# Designing a minibinder for a phage gp6-like head-tail connector protein

The target is a phage gp6-like head-tail connector protein from Bacteroides.

Target sequence: MRYVTVEDIKKHLYIDFEADDYIIADSIDAAQSIIEKYLNVKLSDLVVDEQLPYPILQAIKIMTGNLYNNRESVAFNSVPYRVPFSFEYLIQPYKNYKRGTEI

Starting binder: SEEKRKKLIELAKDTEKEAKQLVKSLPQMLNLAAKQIKESSSVEEGGQILRNAIIGVIIAVQEFYKEQTQQLRRILQ

This is the structural model for those sequences.
Amino acid sequence: MRYVTVEDIKKHLYIDFEADDYIIADSIDAAQSIIEKYLNVKLSDLVVDEQLPYPILQAIKIMTGNLYNNRESVAFNSVPYRVPFSFEYLIQPYKNYKRGTEI
Amino acid sequence: SEEKRKKLIELAKDTEKEAKQLVKSLPQMLNLAAKQIKESSSVEEGGQILRNAIIGVIIAVQEFYKEQTQQLRRILQ
Repeated sequence: MRYVTVEDIKKHLYIDFEADDYIIADSIDAAQSIIEKYLNVKLSDLVVDEQLPYPILQAIKIMTGNLYNNRESVAFNSVPYRVPFSFEYLIQPYKNYKRGTEI
Repeated sequence: SEEKRKKLIELAKDTEKEAKQLVKSLPQMLNLAAKQIKESSSVEEGGQILRNAIIGVIIAVQEFYKEQTQQLRRILQ
């Protein structure tokens, strides 16, 4: 399940064309999975009043933008990734530290 | 122009909706930090948890500001 739309990401990244919509959608799915693994939760577990916490929505957009913008860098023999410095601070309060509660 | 005015009104409404969501989340972040502090092994560790949560709150506000001002710049071009 996606908690942000491709149009939300296009607004965030200032994209006004449709050619990369599938790439953006895949990047949302990857970003959500990365966040779930970092936090050791399912995103559905964070939902309050039918909505994800706003900092989690912000993090999805930031990570999706990172994955989208760096898609060529990975293919061009660069070290992949770098989660922005601010990213961990933004989502860390939601991290599940409980031993034995793994996803 | 009338088109730009309509876009500004729409942005203001979207900004209000996003601001409400952000404001609701800020106390939640600090409440989660308080629970982590209760389980921390020392006052020093608890202090670091609190400092990191405050940084997280600041970053959430900064990202909101950055996003809304970028949308505003797009309209005013």

All structures and effects described here are model predictions, untested in the laboratory.

## S25R/F64K

Would S25R/F64K compromise the binder's hold on the target?

Prediction: Yes, severely. In the starting design, our first incumbent, Ser25 on helix 1 hydrogen-bonds to the backbone of target Tyr54, while Phe64 on helix 2 rests against that residue. With both replaced by long, positive side chains, the model finds no reliable pose.

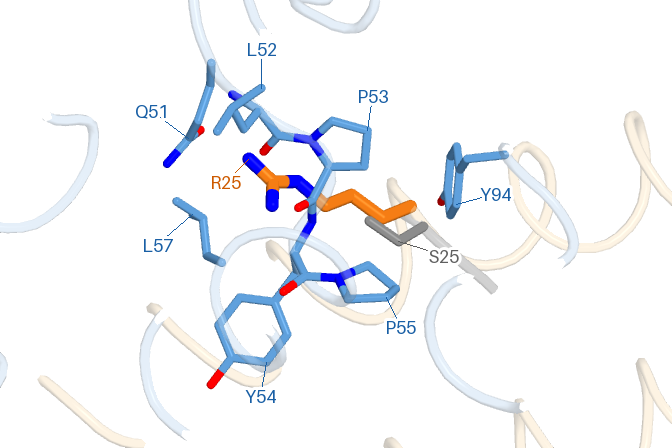
S25R laid onto the earlier pose near target Tyr54 and Pro55, with the old side chain gray, the new one orange and target residues blue. In every panel, a dashed line is a polar contact in that particular model; only those that persist from model to model count as bonds in the text.

## E18A/I59V

Does E18A/I59V bring stronger binding than the incumbent's?

Prediction: Yes, and both substitutions carry forward. On helix 1, Ala18 gives up glutamate's hydrogen bond to target Tyr54. On helix 2, Val59 keeps target Ser86 and Leu90 but loses Tyr89. Trimming may let the helices settle better: new hydrogen bonds join binder Glu67 to target Gln58, and the backbones of binder Phe64 and Gln70 to target Tyr54 and Tyr14, respectively, though others disappear.

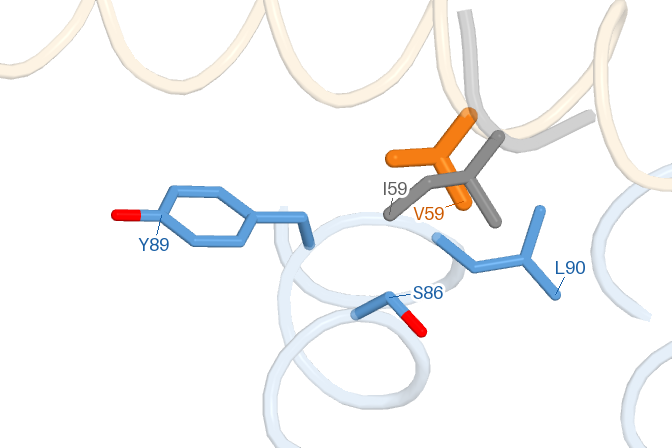
I59V beside target Ser86, Tyr89 and Leu90.

## S25R/Q28H

Is S25R/Q28H worth making?

Prediction: Probably not; binding falls sharply. Gln28, on helix 1, normally hydrogen-bonds to target Tyr94, but this design has no dependable pose. Both designs with Arg25 behave this way, suggesting it is too large for serine's place, although neither isolates it.

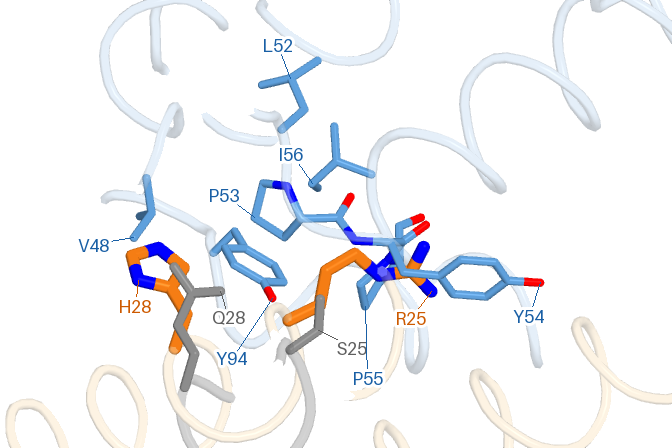
S25R/Q28H laid onto the earlier pose near target Tyr54, Pro55 and Tyr94.

## D14E/Q36Y

Does D14E/Q36Y hurt binding?

Prediction: Yes, badly. On helix 1, Glu14 preserves aspartate's salt bridge to target Lys11. Tyr36 still meets target Tyr97 but loses glutamine's hydrogen bond to the Pro93 backbone, and binder Gln28 loses its bond to Tyr94. A rigid ring may be poorly placed to reach that backbone.

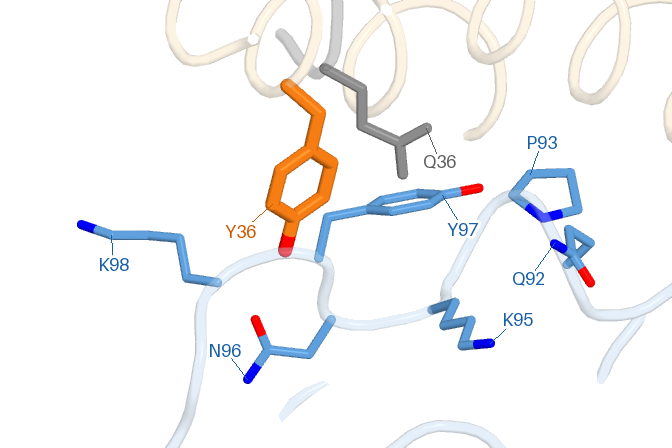
Q36Y near target Pro93 and Tyr97.

## L32E/Q70H

Would L32E/Q70H loosen the binder's grip?

Prediction: Yes, greatly. Leu32 on helix 1 covers target Pro93 and Tyr94; glutamate keeps only Tyr94, and binder Gln28 disengages from it. On helix 2, His70 only grazes target Tyr14, losing the backbone hydrogen bond. Placing charge against nonpolar rings is a plausible cost.

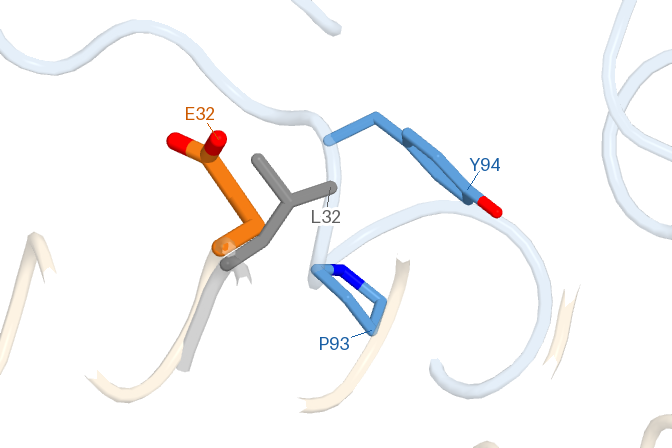
L32E beside target Pro93 and Tyr94.

## Q21E/E67Q

Does Q21E/E67Q improve on the incumbent?

Prediction: No, binding weakens. On helix 1, residue 21 shifts from target Tyr54 to Gln51, and binder Ser25 loses its backbone partner. On helix 2, Gln67 keeps glutamate's hydrogen bond to target His12 but not to Gln58. Moving the negative charge seems to disturb both sites.

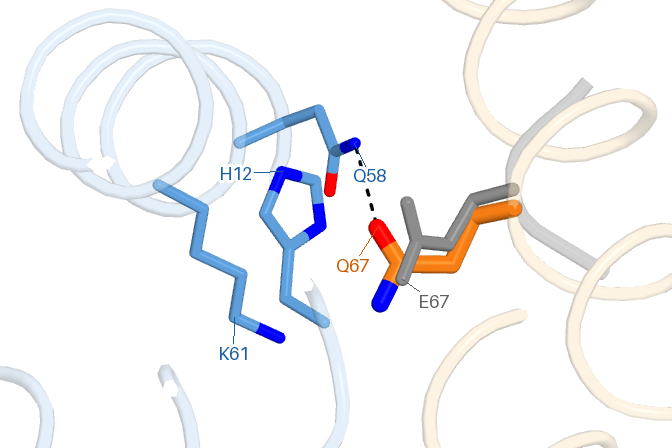
E67Q near target His12 and Gln58.

## L22Y/E67Q

Is there a case for L22Y/E67Q?

Prediction: Probably not; binding drops steeply, and the pose is uncertain. Leu22 on helix 1 normally touches target Tyr54. Since the previous design stays docked with Gln67, crowding by the larger Tyr22 is a reasonable suspicion.

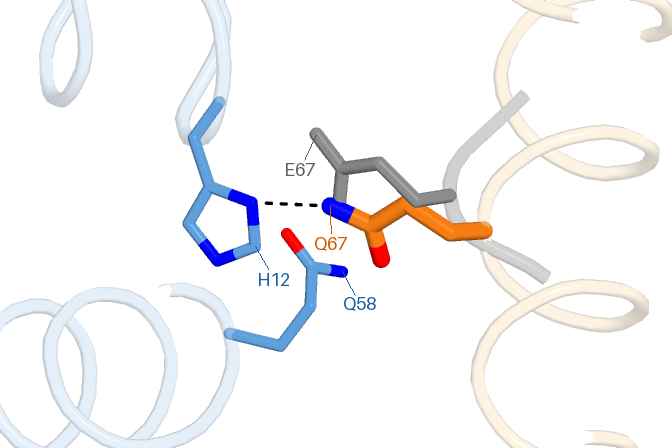
E67Q with target His12 and Gln58.

## Q28F/Q36I

Does Q28F/Q36I harm binding?

Prediction: Yes, substantially. Phe28 reaches target Tyr94, Tyr97 and Ile103 but cannot supply glutamine's hydrogen bond. Ile36 makes no lasting contact, abandoning the target's Pro93 backbone and Tyr97. The extra nonpolar contact apparently cannot replace these polar anchors.

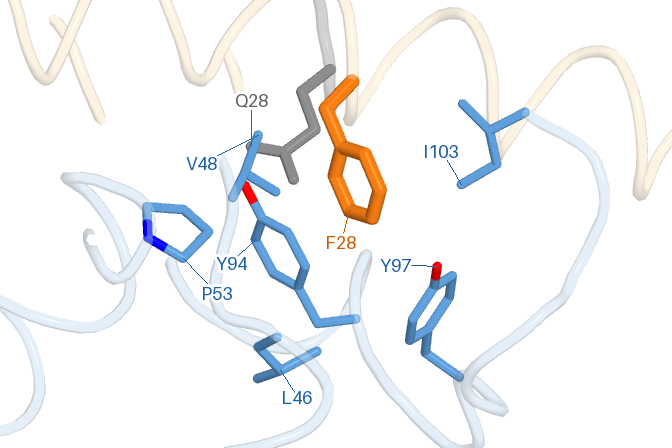
Q28F among target Tyr94, Tyr97 and Ile103.

## Q21W/F64W

Would Q21W/F64W compromise the hold?

Prediction: Yes, it likely slackens. Both tryptophans retain contact with target Tyr54, and Trp21 adds Gln51 and a hydrogen bond to the Leu52 backbone. However, binder residues 28, 64 and 70 lose hydrogen bonds, perhaps because the bigger rings displace the helices.

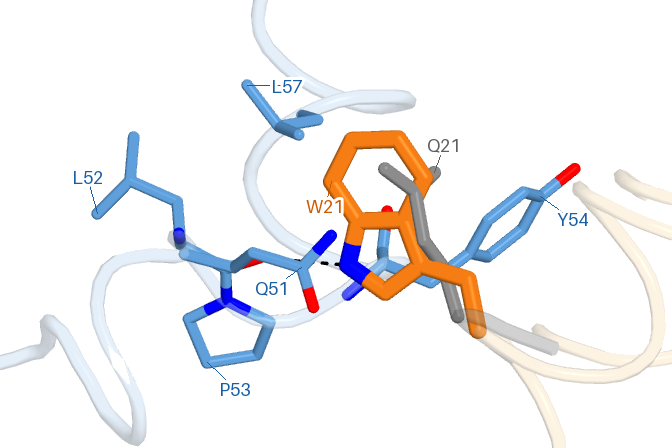
Q21W near target Gln51, Leu52 and Tyr54.

## Q36K/Q70G

Does Q36K/Q70G bring stronger binding?

Prediction: Yes, and this becomes the incumbent. Where glutamine bonds to the backbone of target Pro93, Lys36 also reaches those of Gln92 and Lys95, still lying against Tyr97. A flexible, positive side chain suits the carbonyl oxygens exposed at a helix end. Gly70 largely withdraws from target Tyr14, so lysine is the likelier contributor, though it is not tried alone.

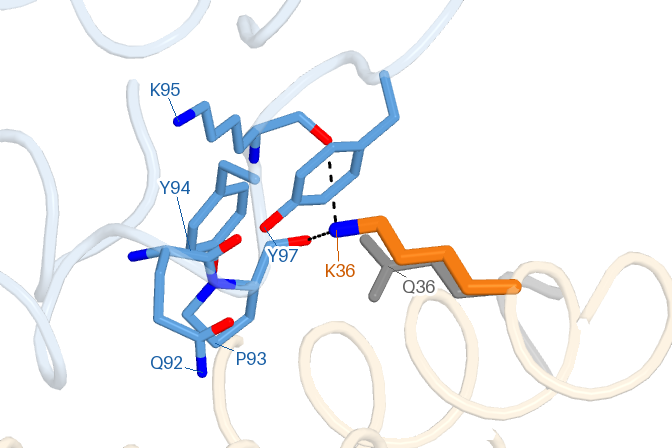
Q36K with target Gln92, Pro93, Lys95 and Tyr97.

## I55F/F64Q

Is I55F/F64Q worthwhile?

Prediction: Probably not; a large loss is expected. On helix 2, Phe55 meets target Tyr89 as isoleucine does. Gln64 trades an aromatic ring for hydrogen bonds to target Tyr54 and Gln58, while binder Glu67 loses its bond to Gln58. The glutamine may be competing for an existing partner.

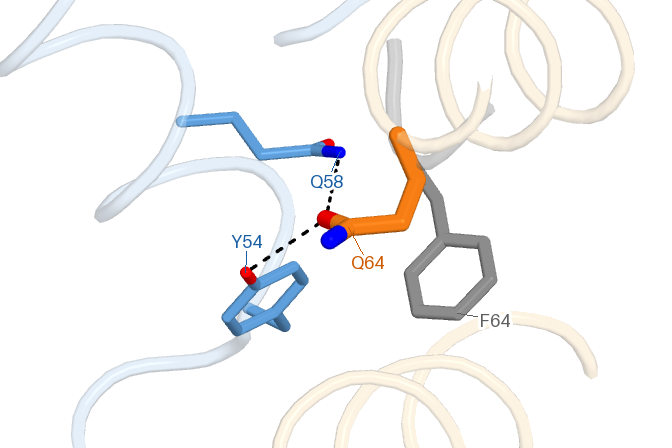
F64Q beside target Tyr54 and Gln58.

## F64E/Q71A

Does F64E/Q71A hurt binding?

Prediction: Yes, it does. Glu64 also bonds to target Tyr54 and Gln58, again at the apparent expense of binder Glu67. Further along helix 2, Ala71 loses glutamine's bond to the target's Lys11 backbone, though its own backbone finds Tyr14. New hydrogen bonds need not mean a net gain.

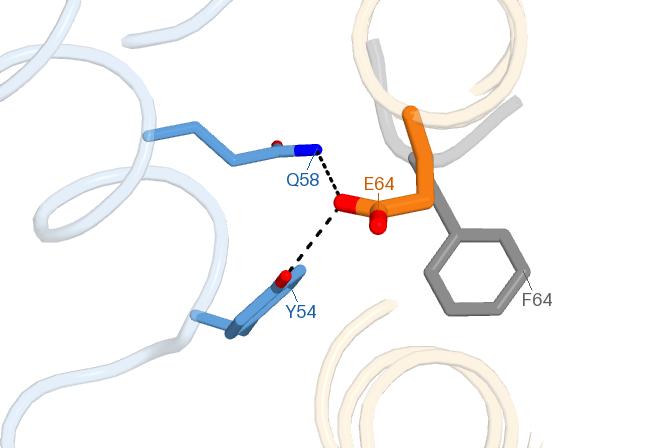
F64E beside target Tyr54 and Gln58.

## Q21E/G70F

Would Q21E/G70F weaken the grip?

Prediction: Yes, probably. Phe70 restores contact with target Tyr14, but Glu21 pulls away from Tyr54. As in the earlier Glu21 design, binder Ser25 loses its hydrogen bond, hinting that an acid fits poorly beside this stretch of target backbone.

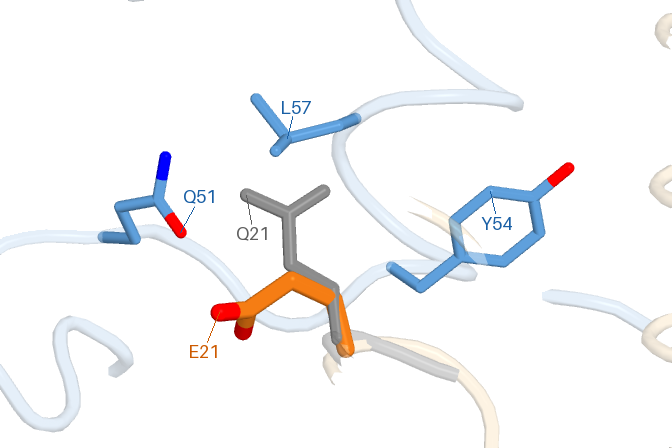
Q21E near target Gln51 and Tyr54.

## Q21S/F64K

Does Q21S/F64K outperform the incumbent?

Prediction: No, binding is far weaker, with no trustworthy pose. Both original residues touch target Tyr54. Lys64 has now accompanied an unresolved pose twice, suggesting that it is a poor stand-in for phenylalanine; serine's share is unknown.

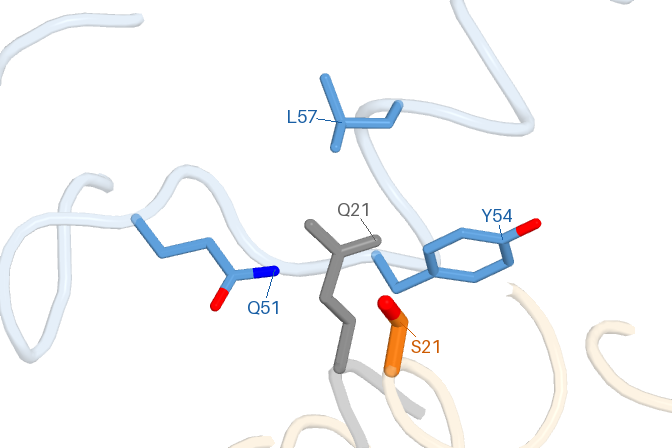
Q21S with target Gln51, Tyr54 and Leu57.

## Q21N/R74H

Is Q21N/R74H worth adopting?

Prediction: Probably, yes; binding improves, giving a new incumbent. Asn21 keeps glutamine's contact with target Tyr54, adds Gln51 and Pro53, and hydrogen-bonds to the backbones of Leu52 and Tyr54. The shorter amide can both donate and accept, and seems well spaced for this. His74, late in helix 2, touches target Tyr14 as arginine does; its contribution is not separated.

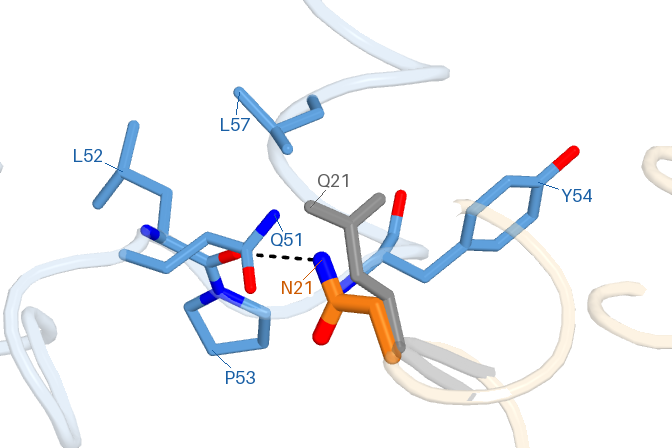
Q21N alongside target Gln51, Leu52, Pro53 and Tyr54.

## N21D/S25D

Does N21D/S25D hurt binding?

Prediction: Yes, binding declines. Asp21 bonds to target Gln51 but loses asparagine's backbone bonds, consistent with a carboxylate's inability to donate. Asp25 keeps serine's contacts and adds target Pro53, though the neighboring acids may repel each other.

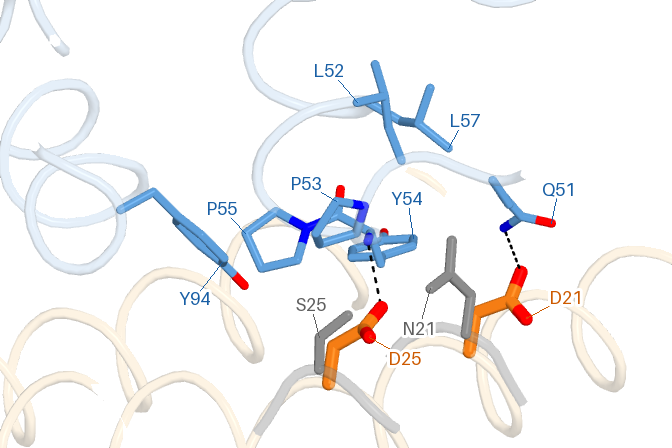
N21D/S25D near target Gln51, Pro53, Tyr54 and Pro55.

## Q28K/E67N

Would Q28K/E67N compromise the hold?

Prediction: Yes, most likely. Lys28 lets go of target Tyr94, while the shorter, neutral Asn67 stays bonded to target His12 but not Gln58. Each substitution removes a hydrogen bond, so either could be responsible.

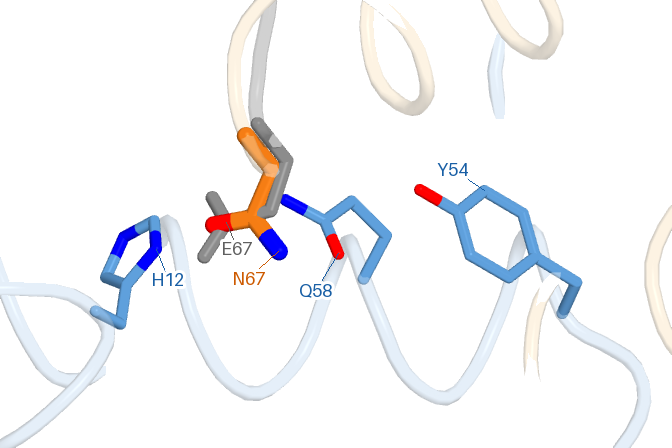
E67N near target His12 and Gln58.

## S25Q/F64W

Does S25Q/F64W strengthen binding?

Prediction: No, it weakens. Gln25 swaps serine's bond to the target's Tyr54 backbone for one to Tyr94, which binder Gln28 then loses. Trp64 retains phenylalanine's contacts. The longer glutamine seems to take its neighbor's partner, although Gln28 also loses that bond in the other Trp64 design.

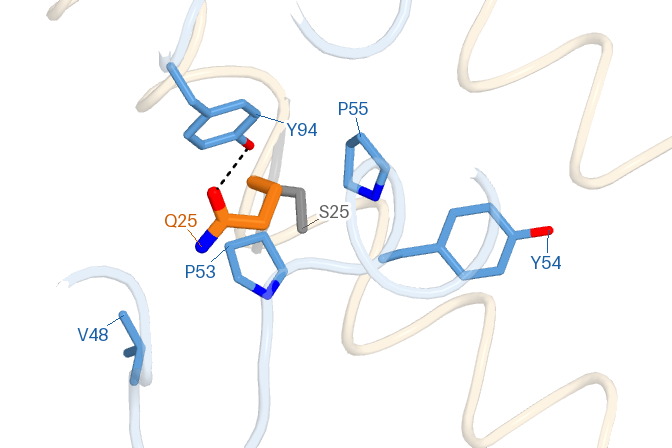
S25Q near target Tyr54, Pro55 and Tyr94.

## E63K/F64I

Is E63K/F64I worth a try?

Prediction: Probably not; binding falls a long way. On helix 2, Lys63 keeps target Ile62 but exchanges Leu90 for a hydrogen bond to Ser86. Ile64 touches target Tyr54 without the former backbone bond. Binder Asn21 loses its bonds to the target backbone too, suggesting a shift that spreads across both helices.

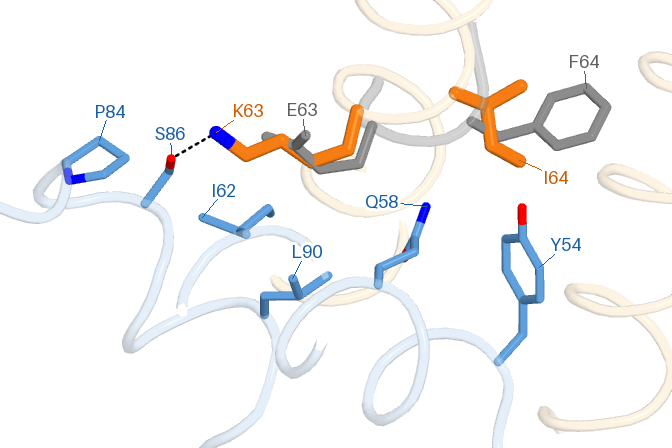
E63K/F64I among target Tyr54, Ile62, Ser86 and Leu90.

## The final design

The best design carries E18A/Q21N/Q36K/I59V/Q70G/R74H. It has a confidently modelled interface and is predicted to bind far better than the start.

Final binder: SEEKRKKLIELAKDTEKAAKNLVKSLPQMLNLAAKKIKESSSVEEGGQILRNAIIGVIVAVQEFYKEQTGQLRHILQ

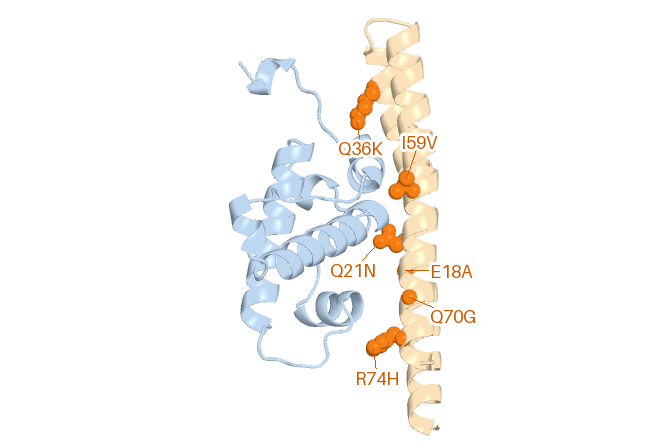
The final complex, with the target pale blue, the binder pale orange and substituted side chains as orange spheres.

## What this target wants

Because substitutions come in pairs, these preferences are inferences. Around target Tyr54, the predictions favor compact binder residues: Ala18, Leu22, and the short polar Asn21 and Ser25, which engage the target backbone. Phe64 completes that site, and every design replacing it fares worse.

Near target Pro93 and Tyr94, they favor nonpolar Met29 and Leu32, flanked by Gln28 for the tyrosine and Lys36 for the backbone carbonyls. On helix 2, Ile55 and Val59 provide modest nonpolar side chains for target Tyr89 and Leu90, while Glu63 lies against Ile62 and Glu67 links His12 with Gln58.

The predictions disfavor acids at binder positions 21 and 32, extra bulk at 22 and 25, charge at 64, and nonpolar or aromatic residues at 36. They also warn against new hydrogen bonds that merely take a neighbor's partner.